# Reading a Nanobody Interface, Round by Round

The target is the DUF4878 domain-containing protein from Flavobacterium.

Target sequence: MKKNYILILVFFILTLNSCSNSPQIKAESAVKDYLQENLNNPDSYCPISFSKVKTFSSGTNTSYSITHVYSLLNSDKDRVKMTVSFLLNTDFTLQEVELITINGDYGLM

Starting nanobody, numbered sequentially along the chain: QVQLQESGGGLVQPGGSLRLSCAASGRTSSANGMGWFRQAPGKGREFVASINGSGSRTDYTDSVKGRFTISRDNAKNTMYLQMNNLKPEDTATYYCARGPFSNFRYYADLAGHWGQGTQVTVSS

Predicted starting complex, target first:
């Protein structure tokens, strides 16, 4: 049943709205926007999860790191699961993107 | 939408050099991966080289290591492939690729955009 997912989504939205300018929300939005513009087939993109954002500081600079799990259709029309790490600048523009695992991941690690 | 245009191909003698360019236009980001592939007549498309957004990590297929150098100039949204000591087996159509990340060696179909290709012919 979808009832539990709706309650979890509503609760998550309510907590995010109380922290609407948080680095977590900004990082997730930047990642989704980046993927929409850079994927071959963005209509097949399905987000699964985001890690908690990590903050890194070096001197006067701050960077954010977030891991995202999502799926999409490959060129053979098979659905593949991606685990990808994103590094963001202080202004939440993308600095670096690194693929960690793909699809079952286990055969590719 | 991102568009990619390769240039710099041509006819060259064995031992010669060429420099390929791939200019990206449209909505671009410096975080994305870029790479080069090649396809000889009657063969499948083969990974040649890749570079991450900052240029700090590069990867090459074994047959071009030490002869080819990939680089990028993010201010110009352009990626380069310097090809030295060219051999007849380097003859192919060379394609640039751009995607969300740079792991193109094993994941070519993860590229989001491809150029139209530029011909490199190495012949005496």
């Amino acid at each position: 049943m979808k009832k539990n997912y709706i309650l979890i989504l509503v609760f998550f939205i309510l907590t995010l709205n109380s922290c609407s300018n948080s680095p977590q929300i900004k990082a997730e939005s930047a990642v989704k926007d980046y993927l929409q513009e850079n994927l071959n087939n963005p209509d097949s993109y399905c987000p699964i999860s985001f890690s908690k954002v990590k903050t890194f500081s070096s001197g006067t600079n701050t960077s954010y790191s977030i891991t995202h799990v999502y799926s999409l259709l490959n060129s053979d029309k098979d659905r593949v699961k991606m685990t990808v790490s994103f590094l963001l600048n202080t202004d939440f523009t993308l600095q670096e993107v690194e693929l960690i695992t793909i699809n079952g991941d286990y055969g590719l690690m | 939408q991102v568009q990619l245009q390769e240039s710099g191909g041509g006819l060259v003698q064995p031992g010669g050099s060429l420099r390929l360019s791939c200019a990206a236009s449209g909505r671009t980001s410096s975080a994305n991966g870029m790479g080069w592939f090649r396809q000889a007549p009657g063969k499948g498309r083969e990974f040649v080289a890749s570079i991450n957004g900052s240029g700090s990590r590069t990867d090459y297929t074994d047959s071009v290591k030490g002869r080819f150098t990939i680089s990028r100039d993010n201010a110009k949204n352009t990626m380069y492939l310097q090809m030295n000591n060219l051999k007849p087996e380097d003859t192919a159509t060379y394609y640039c690729a751009r995607g969300p990340f740079s792991n193109f060696r094993y994941y070519a179909d993860l590229a989001g955009h491809w150029g139209q290709g530029t011909q490199v012919t190495v012949s005496s």

Structures and outcomes alike are computed, not measured: each verdict on binding comes from scoring the interface in a predicted structure.

## Round 1: R98F and D109E

Q: Do R98F and D109E, both in CDR3, make this nanobody a better predicted binder than the baseline, which is the starting design?

A: No, a worse one is predicted, so the baseline stays. In it, binder R98 only grazes target N38, and binder D109 lightly meets target S75. The variant's model settles into no reliable pose, so the new contacts can't be read. F98 swaps a positive charge for a greasy ring, while E109 keeps its charge on a longer side chain. Either may contribute; the round can't separate them.

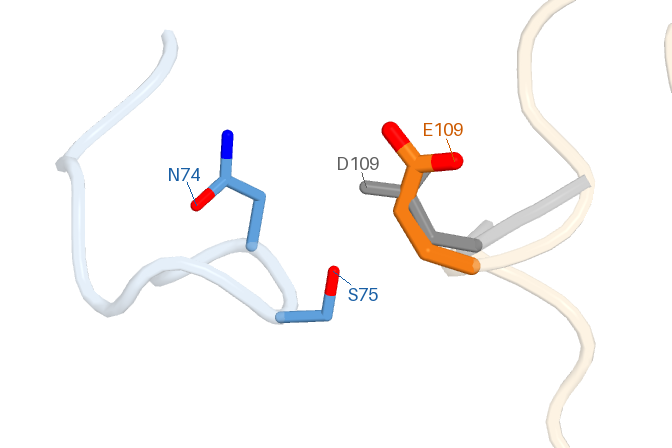
Close-up of D109E near target N74 and S75, with the old side chain gray, the new one orange and the target's residues blue. In every panel, a dashed line is a polar contact in that particular model; the description keeps to bonds found in a majority of the models.

## Round 2: G53W and N103L

Q: How would G53W in CDR2 and N103L in CDR3 change the binder's predicted engagement with the target?

A: They are predicted to leave it about the same, and the baseline is kept. Binder G53 has only a slight contact with target E96, and W53 finds no lasting contact at all. N103 packs against target L99, and L103 still does, a plausible fit between two greasy side chains. Elsewhere, binder S30, P100 and S102 gain contacts with target Q95, V97 and E98, while R27, S29 and A31 lose packing on E37, Y34 and Q95. The gains and losses may roughly cancel.

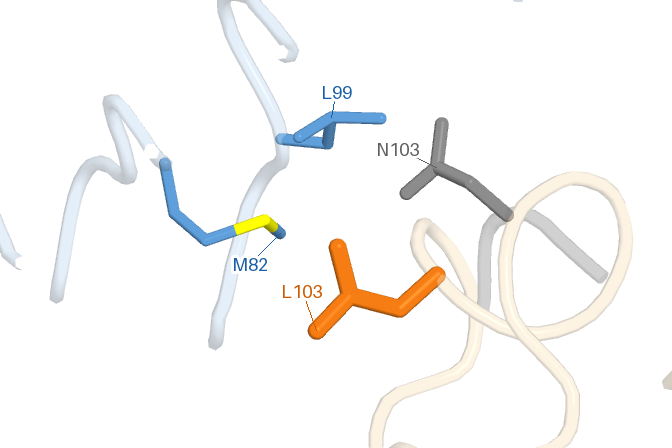
Close-up of N103L with target residues M82 and L99.

## Round 3: P100S, Y107W and D109N

Q: Good or bad for predicted binding: P100S, Y107W and D109N, all in CDR3?

A: Bad, by prediction; the baseline is unchanged. There, binder P100 packs on target N38 and makes a backbone H-bond to target Y34. Y107 lies against target L99, I102 and L108, and D109 lightly meets S75. The model gives no trustworthy placement for the replacements. W107 is still aromatic but bulkier, so a crowded pocket is one possible reason. The blame can't be divided among the three.

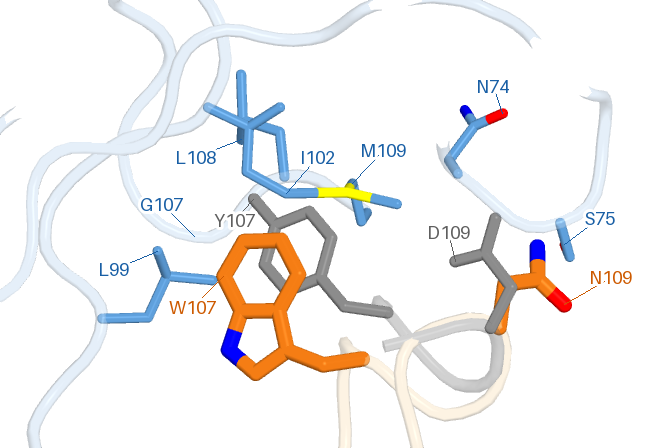
Close-up of Y107W and D109N with target residues N74, S75, L99, I102, G107, L108 and M109.

## Round 4: R57H and P100Y

Q: Would the variant with R57H in CDR2 and P100Y in CDR3 be predicted to bind the target less well than the baseline?

A: Yes, far less well, so the baseline stands. Binder R57 forms a salt bridge with target E98, and P100 holds its place beside target Y34 and N38. Neither H57 nor Y100 can be placed with confidence. Histidine is mostly uncharged at neutral pH, so a weakened charge pairing with E98 is a likely part of the loss, though the change at P100 came along with it.

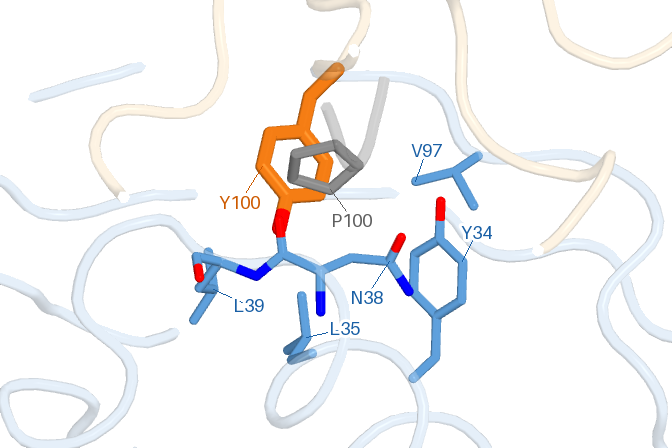
Close-up of P100Y, the variant laid onto the earlier design's pose, with target residues Y34, L35, N38, L39 and V97.

## Round 5: A31V, F101E and D109E

Q: Say what A31V in CDR1, with F101E and D109E in CDR3, is predicted to do to the interaction with the target.

A: It is predicted to loosen the interaction, and the baseline remains. Binder A31 nestles against target L94 and Q95, F101 packs on the greasy trio M82, V84 and L99, and D109 lightly meets S75. No dependable pose emerges for the variant. A charged glutamate is a poor chemical match for those greasy neighbors, which probably hurts, but the other two changes may share the cost.

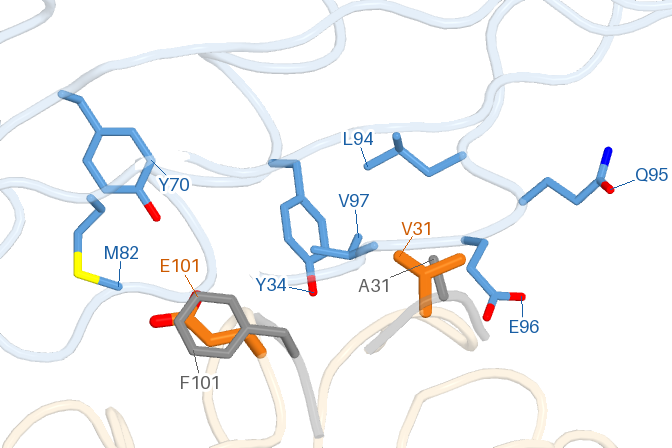
Close-up of A31V and F101E with target residues Y34, Y70, M82, L94, Q95, E96 and V97.

## Round 6: N52D, P100G and L110I

Q: Do N52D in CDR2 and P100G and L110I in CDR3 make this binder a better one, by prediction?

A: No, a worse one, and nothing is carried forward. Binder N52 sits at the edge of target E96, P100 contacts Y34 and N38, and L110 packs on M82. The variant's contacts are too uncertain to describe. D52 would place a negative charge near the negative E96, so repulsion is a reasonable suspicion, but no single change can be held responsible.

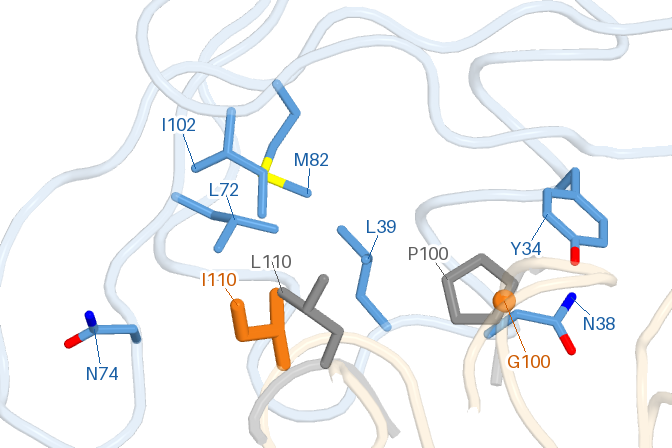
Close-up of P100G and L110I with target residues Y34, N38, L39, L72, N74, M82 and I102.

## Round 7: G53P, R57Y and D109Y

Q: How would G53P and R57Y in CDR2, plus D109Y in CDR3, change the binder's predicted engagement with the target?

A: They are predicted to weaken it greatly, so the baseline holds. Binder G53 and D109 make only light contact, with target E96 and S75 respectively, whereas R57 forms the salt bridge with E98. The model can't settle where the new side chains go. Tyrosine has no positive charge to offer E98, a likely contributor, though the changes at 53 and 109 remain possible culprits too.

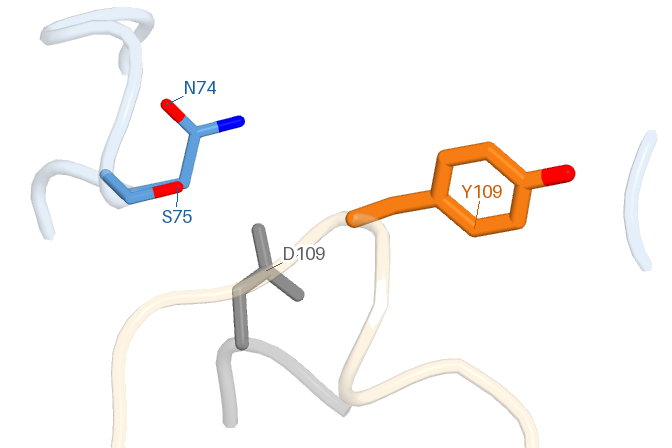
Close-up of D109Y, the variant laid onto the earlier design's pose, with target residues N74 and S75.

## Round 8: N32D and G112Y

Q: Good or bad for predicted binding: N32D in CDR1 with G112Y in CDR3?

A: Bad, by prediction, and the baseline stays put. Binder N32 packs on target Y34, while G112, with no side chain, brushes target N38, L39 and N40. No firm pose is available for D32 or Y112. Aspartate brings a negative charge where a neutral amide sat, and tyrosine adds much bulk at 112; either may disturb the fit, and this round doesn't say which.

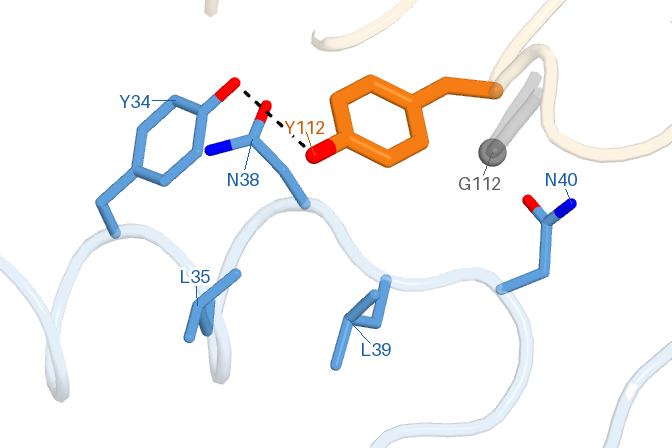
Close-up of G112Y with target residues Y34, L35, N38, L39 and N40.

## Round 9: P100H and G112Q

Q: Would the variant with P100H and G112Q, both in CDR3, be predicted to bind the target less well than the baseline?

A: Yes, much less well; the baseline is retained. Binder P100 makes its backbone H-bond to target Y34 and packs on N38, and G112 skims N38, L39 and N40. The variant's pose is too unsure to show what replaces these. Histidine lacks proline's rigid ring, as do the serine, tyrosine and glycine tried earlier, so lost stiffness may matter. G112Q could also contribute.

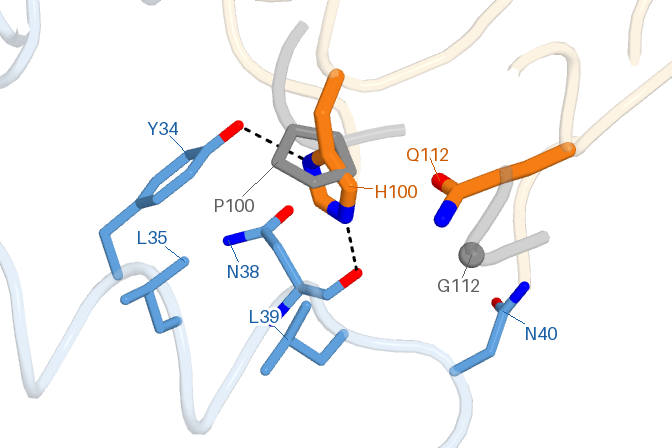
Close-up of P100H and G112Q with target residues Y34, L35, N38, L39 and N40.

## Round 10: R57Y, Y107G and G112D

Q: Say what R57Y in CDR2, with Y107G and G112D in CDR3, is predicted to do to the interaction with the target.

A: It is predicted to loosen the interaction severely, leaving the baseline in place. Two substantial contacts are at stake: binder R57's salt bridge with target E98, and Y107's packing on L99, I102 and L108. G112 contributes only a light touch on N38, L39 and N40. The new contacts can't be trusted. Glycine has no side chain to cover the greasy patch, and Y57 has no charge for E98, so both losses probably count.

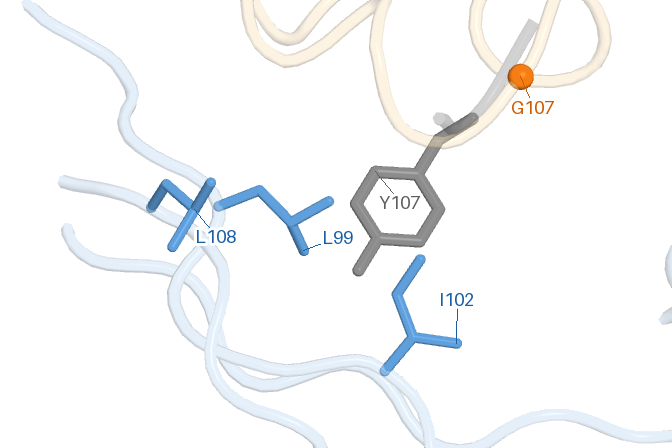
Close-up of Y107G with target residues L99, I102 and L108.

## Round 11: R98S and G112R

Q: Do R98S and G112R, both in CDR3, make this binder a better one, by prediction?

A: Yes, they do, and both are carried into a new baseline. S98 has no lasting contact, where R98 only grazed target N38. R112 now packs on target N38, L39 and N40, and its side chain H-bonds to the backbone of L39. A long polar side chain probably exploits this stretch better than glycine can. Binder N103 and D109 also gain H-bonds, to L108 and N40, while P100 loses its H-bond to Y34. The share owed to R98S is unknown.

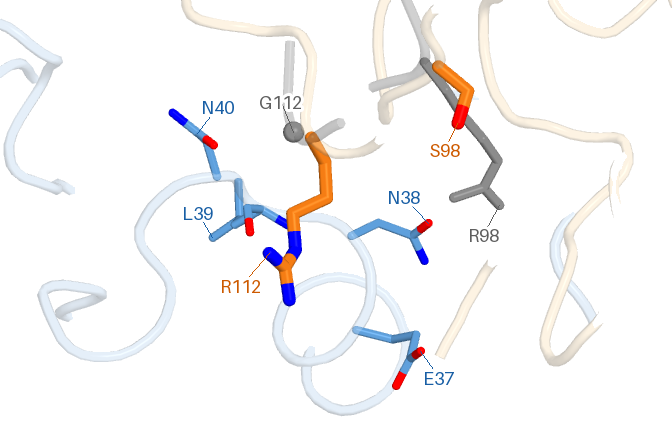
Close-up of R98S and G112R with target residues E37, N38, L39 and N40.

## Round 12: N32T, G99D and Y106E

Q: How would N32T in CDR1, with G99D and Y106E in CDR3, change the binder's predicted engagement with the target?

A: They are predicted to weaken it greatly, so the round 11 design remains the baseline. In it, binder N32 H-bonds to target Y34 and N38, Y106 packs on L108, and G99 has no lasting contact. The variant offers no reliable view of its contacts. Glutamate's charge suits greasy L108 poorly, and threonine lacks asparagine's amide; both may matter, but they weren't tested apart.

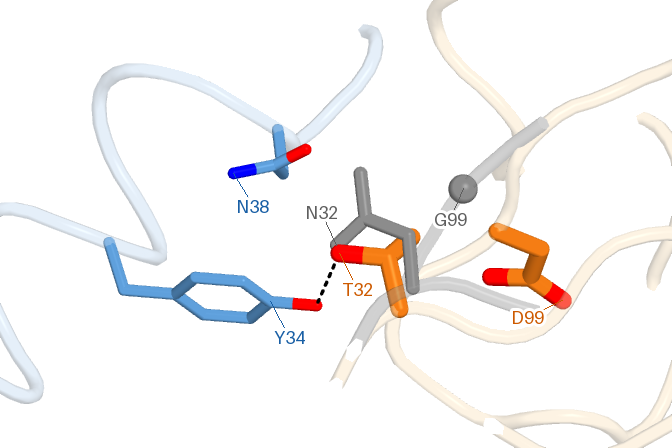
Close-up of N32T and G99D with target residues Y34 and N38.

## Round 13: A31Y and R112Y

Q: Good or bad for predicted binding: A31Y in CDR1 with R112Y in CDR3?

A: Very bad, by prediction, and the baseline is kept. Small binder A31 packs on target L94 and E96, while R112 spans N38, L39 and N40 and H-bonds to the backbone of L39. Neither tyrosine gets a dependable position. Y31 is far larger than alanine, so crowding is a fair guess, but losing R112 may be just as costly.

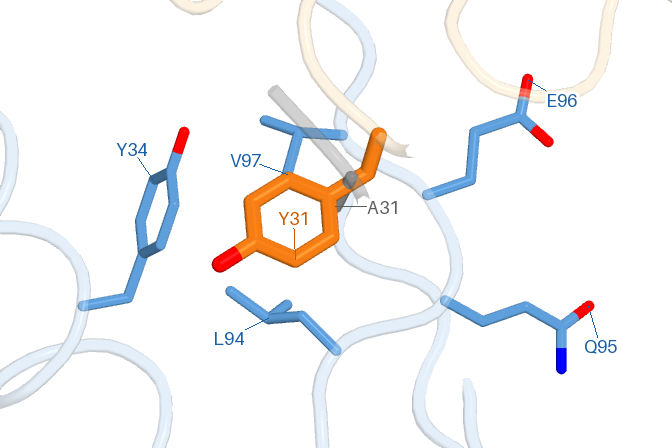
Close-up of A31Y with target residues Y34, L94, Q95, E96 and V97.

## Round 14: S29G, Y106E and A111N

Q: Would the variant with S29G in CDR1, and Y106E and A111N in CDR3, be predicted to bind the target less well than the baseline?

A: Yes, less well, and the baseline survives. Here the new contacts can be read. G29 and E106 hold nothing steadily, so Y106's packing on target L108 is gone, as expected when a charge replaces an aromatic ring. N111 has only faint contacts, with N38, L39, N40 and L72. The pose shifts: binder L110 gains packing on N74, but N103, D109 and R112 lose H-bonds to L108, S75 and L39.

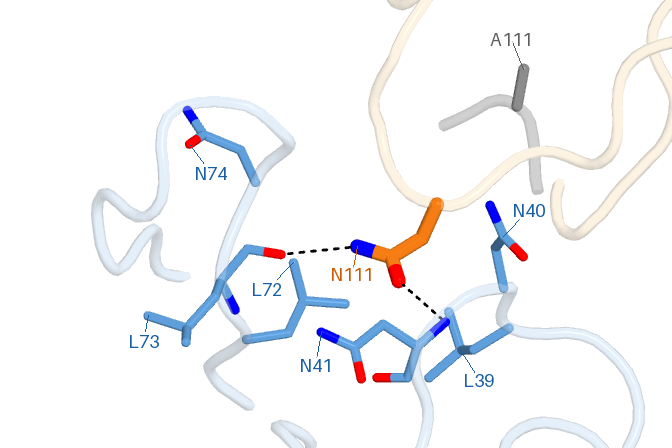
Close-up of A111N, the old binder laid onto the new pose, with target residues L39, N40, N41, L72, L73 and N74.

## Round 15: N32D, Y106G and R112Y

Q: Say what N32D in CDR1, with Y106G and R112Y in CDR3, is predicted to do to the interaction with the target.

A: It is predicted to loosen the interaction badly; the baseline doesn't move. The changes put at risk binder N32's H-bonds to target Y34 and N38, Y106's packing on L108, and R112's hold on N38, L39 and N40. What takes their place is unclear from the model. Glycine can't supply the ring that covers L108, one probable loss among three changes.

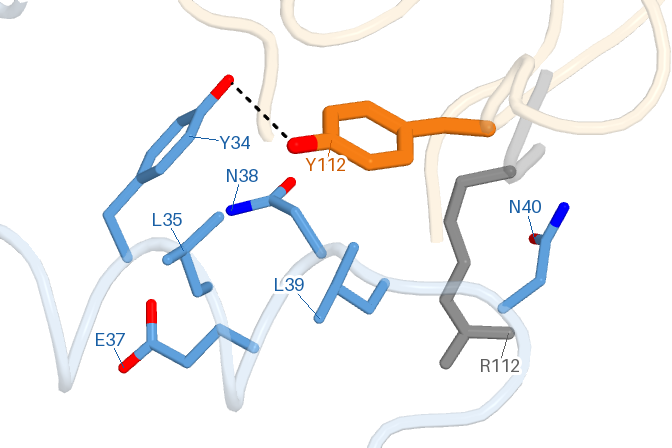
Close-up of R112Y with target residues Y34, L35, E37, N38, L39 and N40.

## Round 16: D109R, L110Y and R112Y

Q: Do D109R, L110Y and R112Y, neighbors in CDR3, make this binder a better one, by prediction?

A: Yes, a far better one, and all three enter the baseline. R109 keeps an H-bond to target S75 and adds a salt bridge with D76, a natural pairing of opposite charges. Y110 packs on N74 and I102, where L110 had only slight contacts. Y112 packs on Y34, N38 and L39 and H-bonds to Y34. The pose shifts too: binder A31 and N52 gain contacts, while P100 and F101 lose some. The gain belongs to the set, not to any one change.

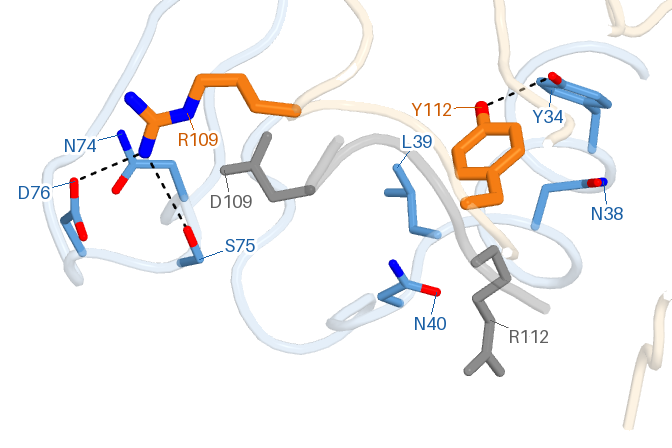
Close-up of D109R and R112Y with target residues Y34, N38, L39, N40, N74, S75 and D76.

## The overall best

The round 16 design is the best overall, predicted to bind far better than the start. It carries R98S, D109R, L110Y and, at position 112, tyrosine in place of the original glycine.

Final sequence: QVQLQESGGGLVQPGGSLRLSCAASGRTSSANGMGWFRQAPGKGREFVASINGSGSRTDYTDSVKGRFTISRDNAKNTMYLQMNNLKPEDTATYYCASGPFSNFRYYARYAYHWGQGTQVTVSS

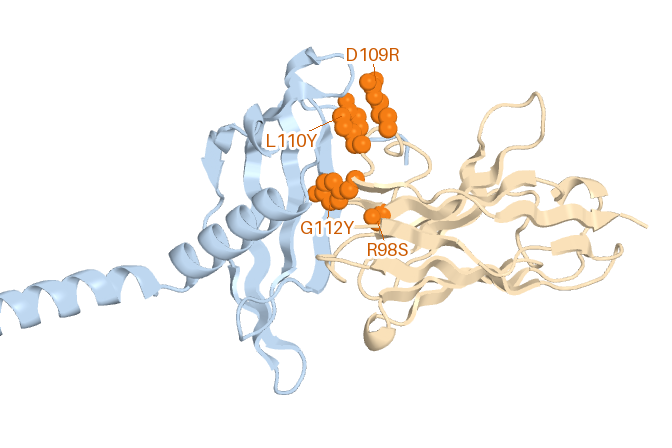
The whole final complex, target pale blue and binder pale orange, with the side chains that differ from the start as orange spheres.

## What this target wants from a binder

The predictions favor matching charge to charge. Binder R57 pairs with target E98, and every variant that replaced it fell far behind, though always alongside other changes. R109 pairs with D76 in the winning set.

They also favor aromatic rings over greasy ground: F101 on L99, Y107 on L99 and I102, and Y106 on L108. Glutamate at 101 or 106, and glycine at 106 or 107, appear only in losing variants. Y110 and Y112 extend this surface, but Y112 comes with a caution: it lost in three earlier combinations and succeeded only beside R109 and Y110.

In CDR1, the predictions favor a small residue at 31, beside L94, Q95 and E96, and asparagine at 32, H-bonding to Y34 and N38. Proline at 100 is also worth keeping, since all four replacements tried there came in losing sets. Position 103 looks more forgiving, as leucine kept its packing on L99.

What to avoid, then, is acid on greasy patches or near E96, bulk at 31, and the loss of R57's charge. Most of these changes were tested in company, so each is a lead to test alone, not a settled rule.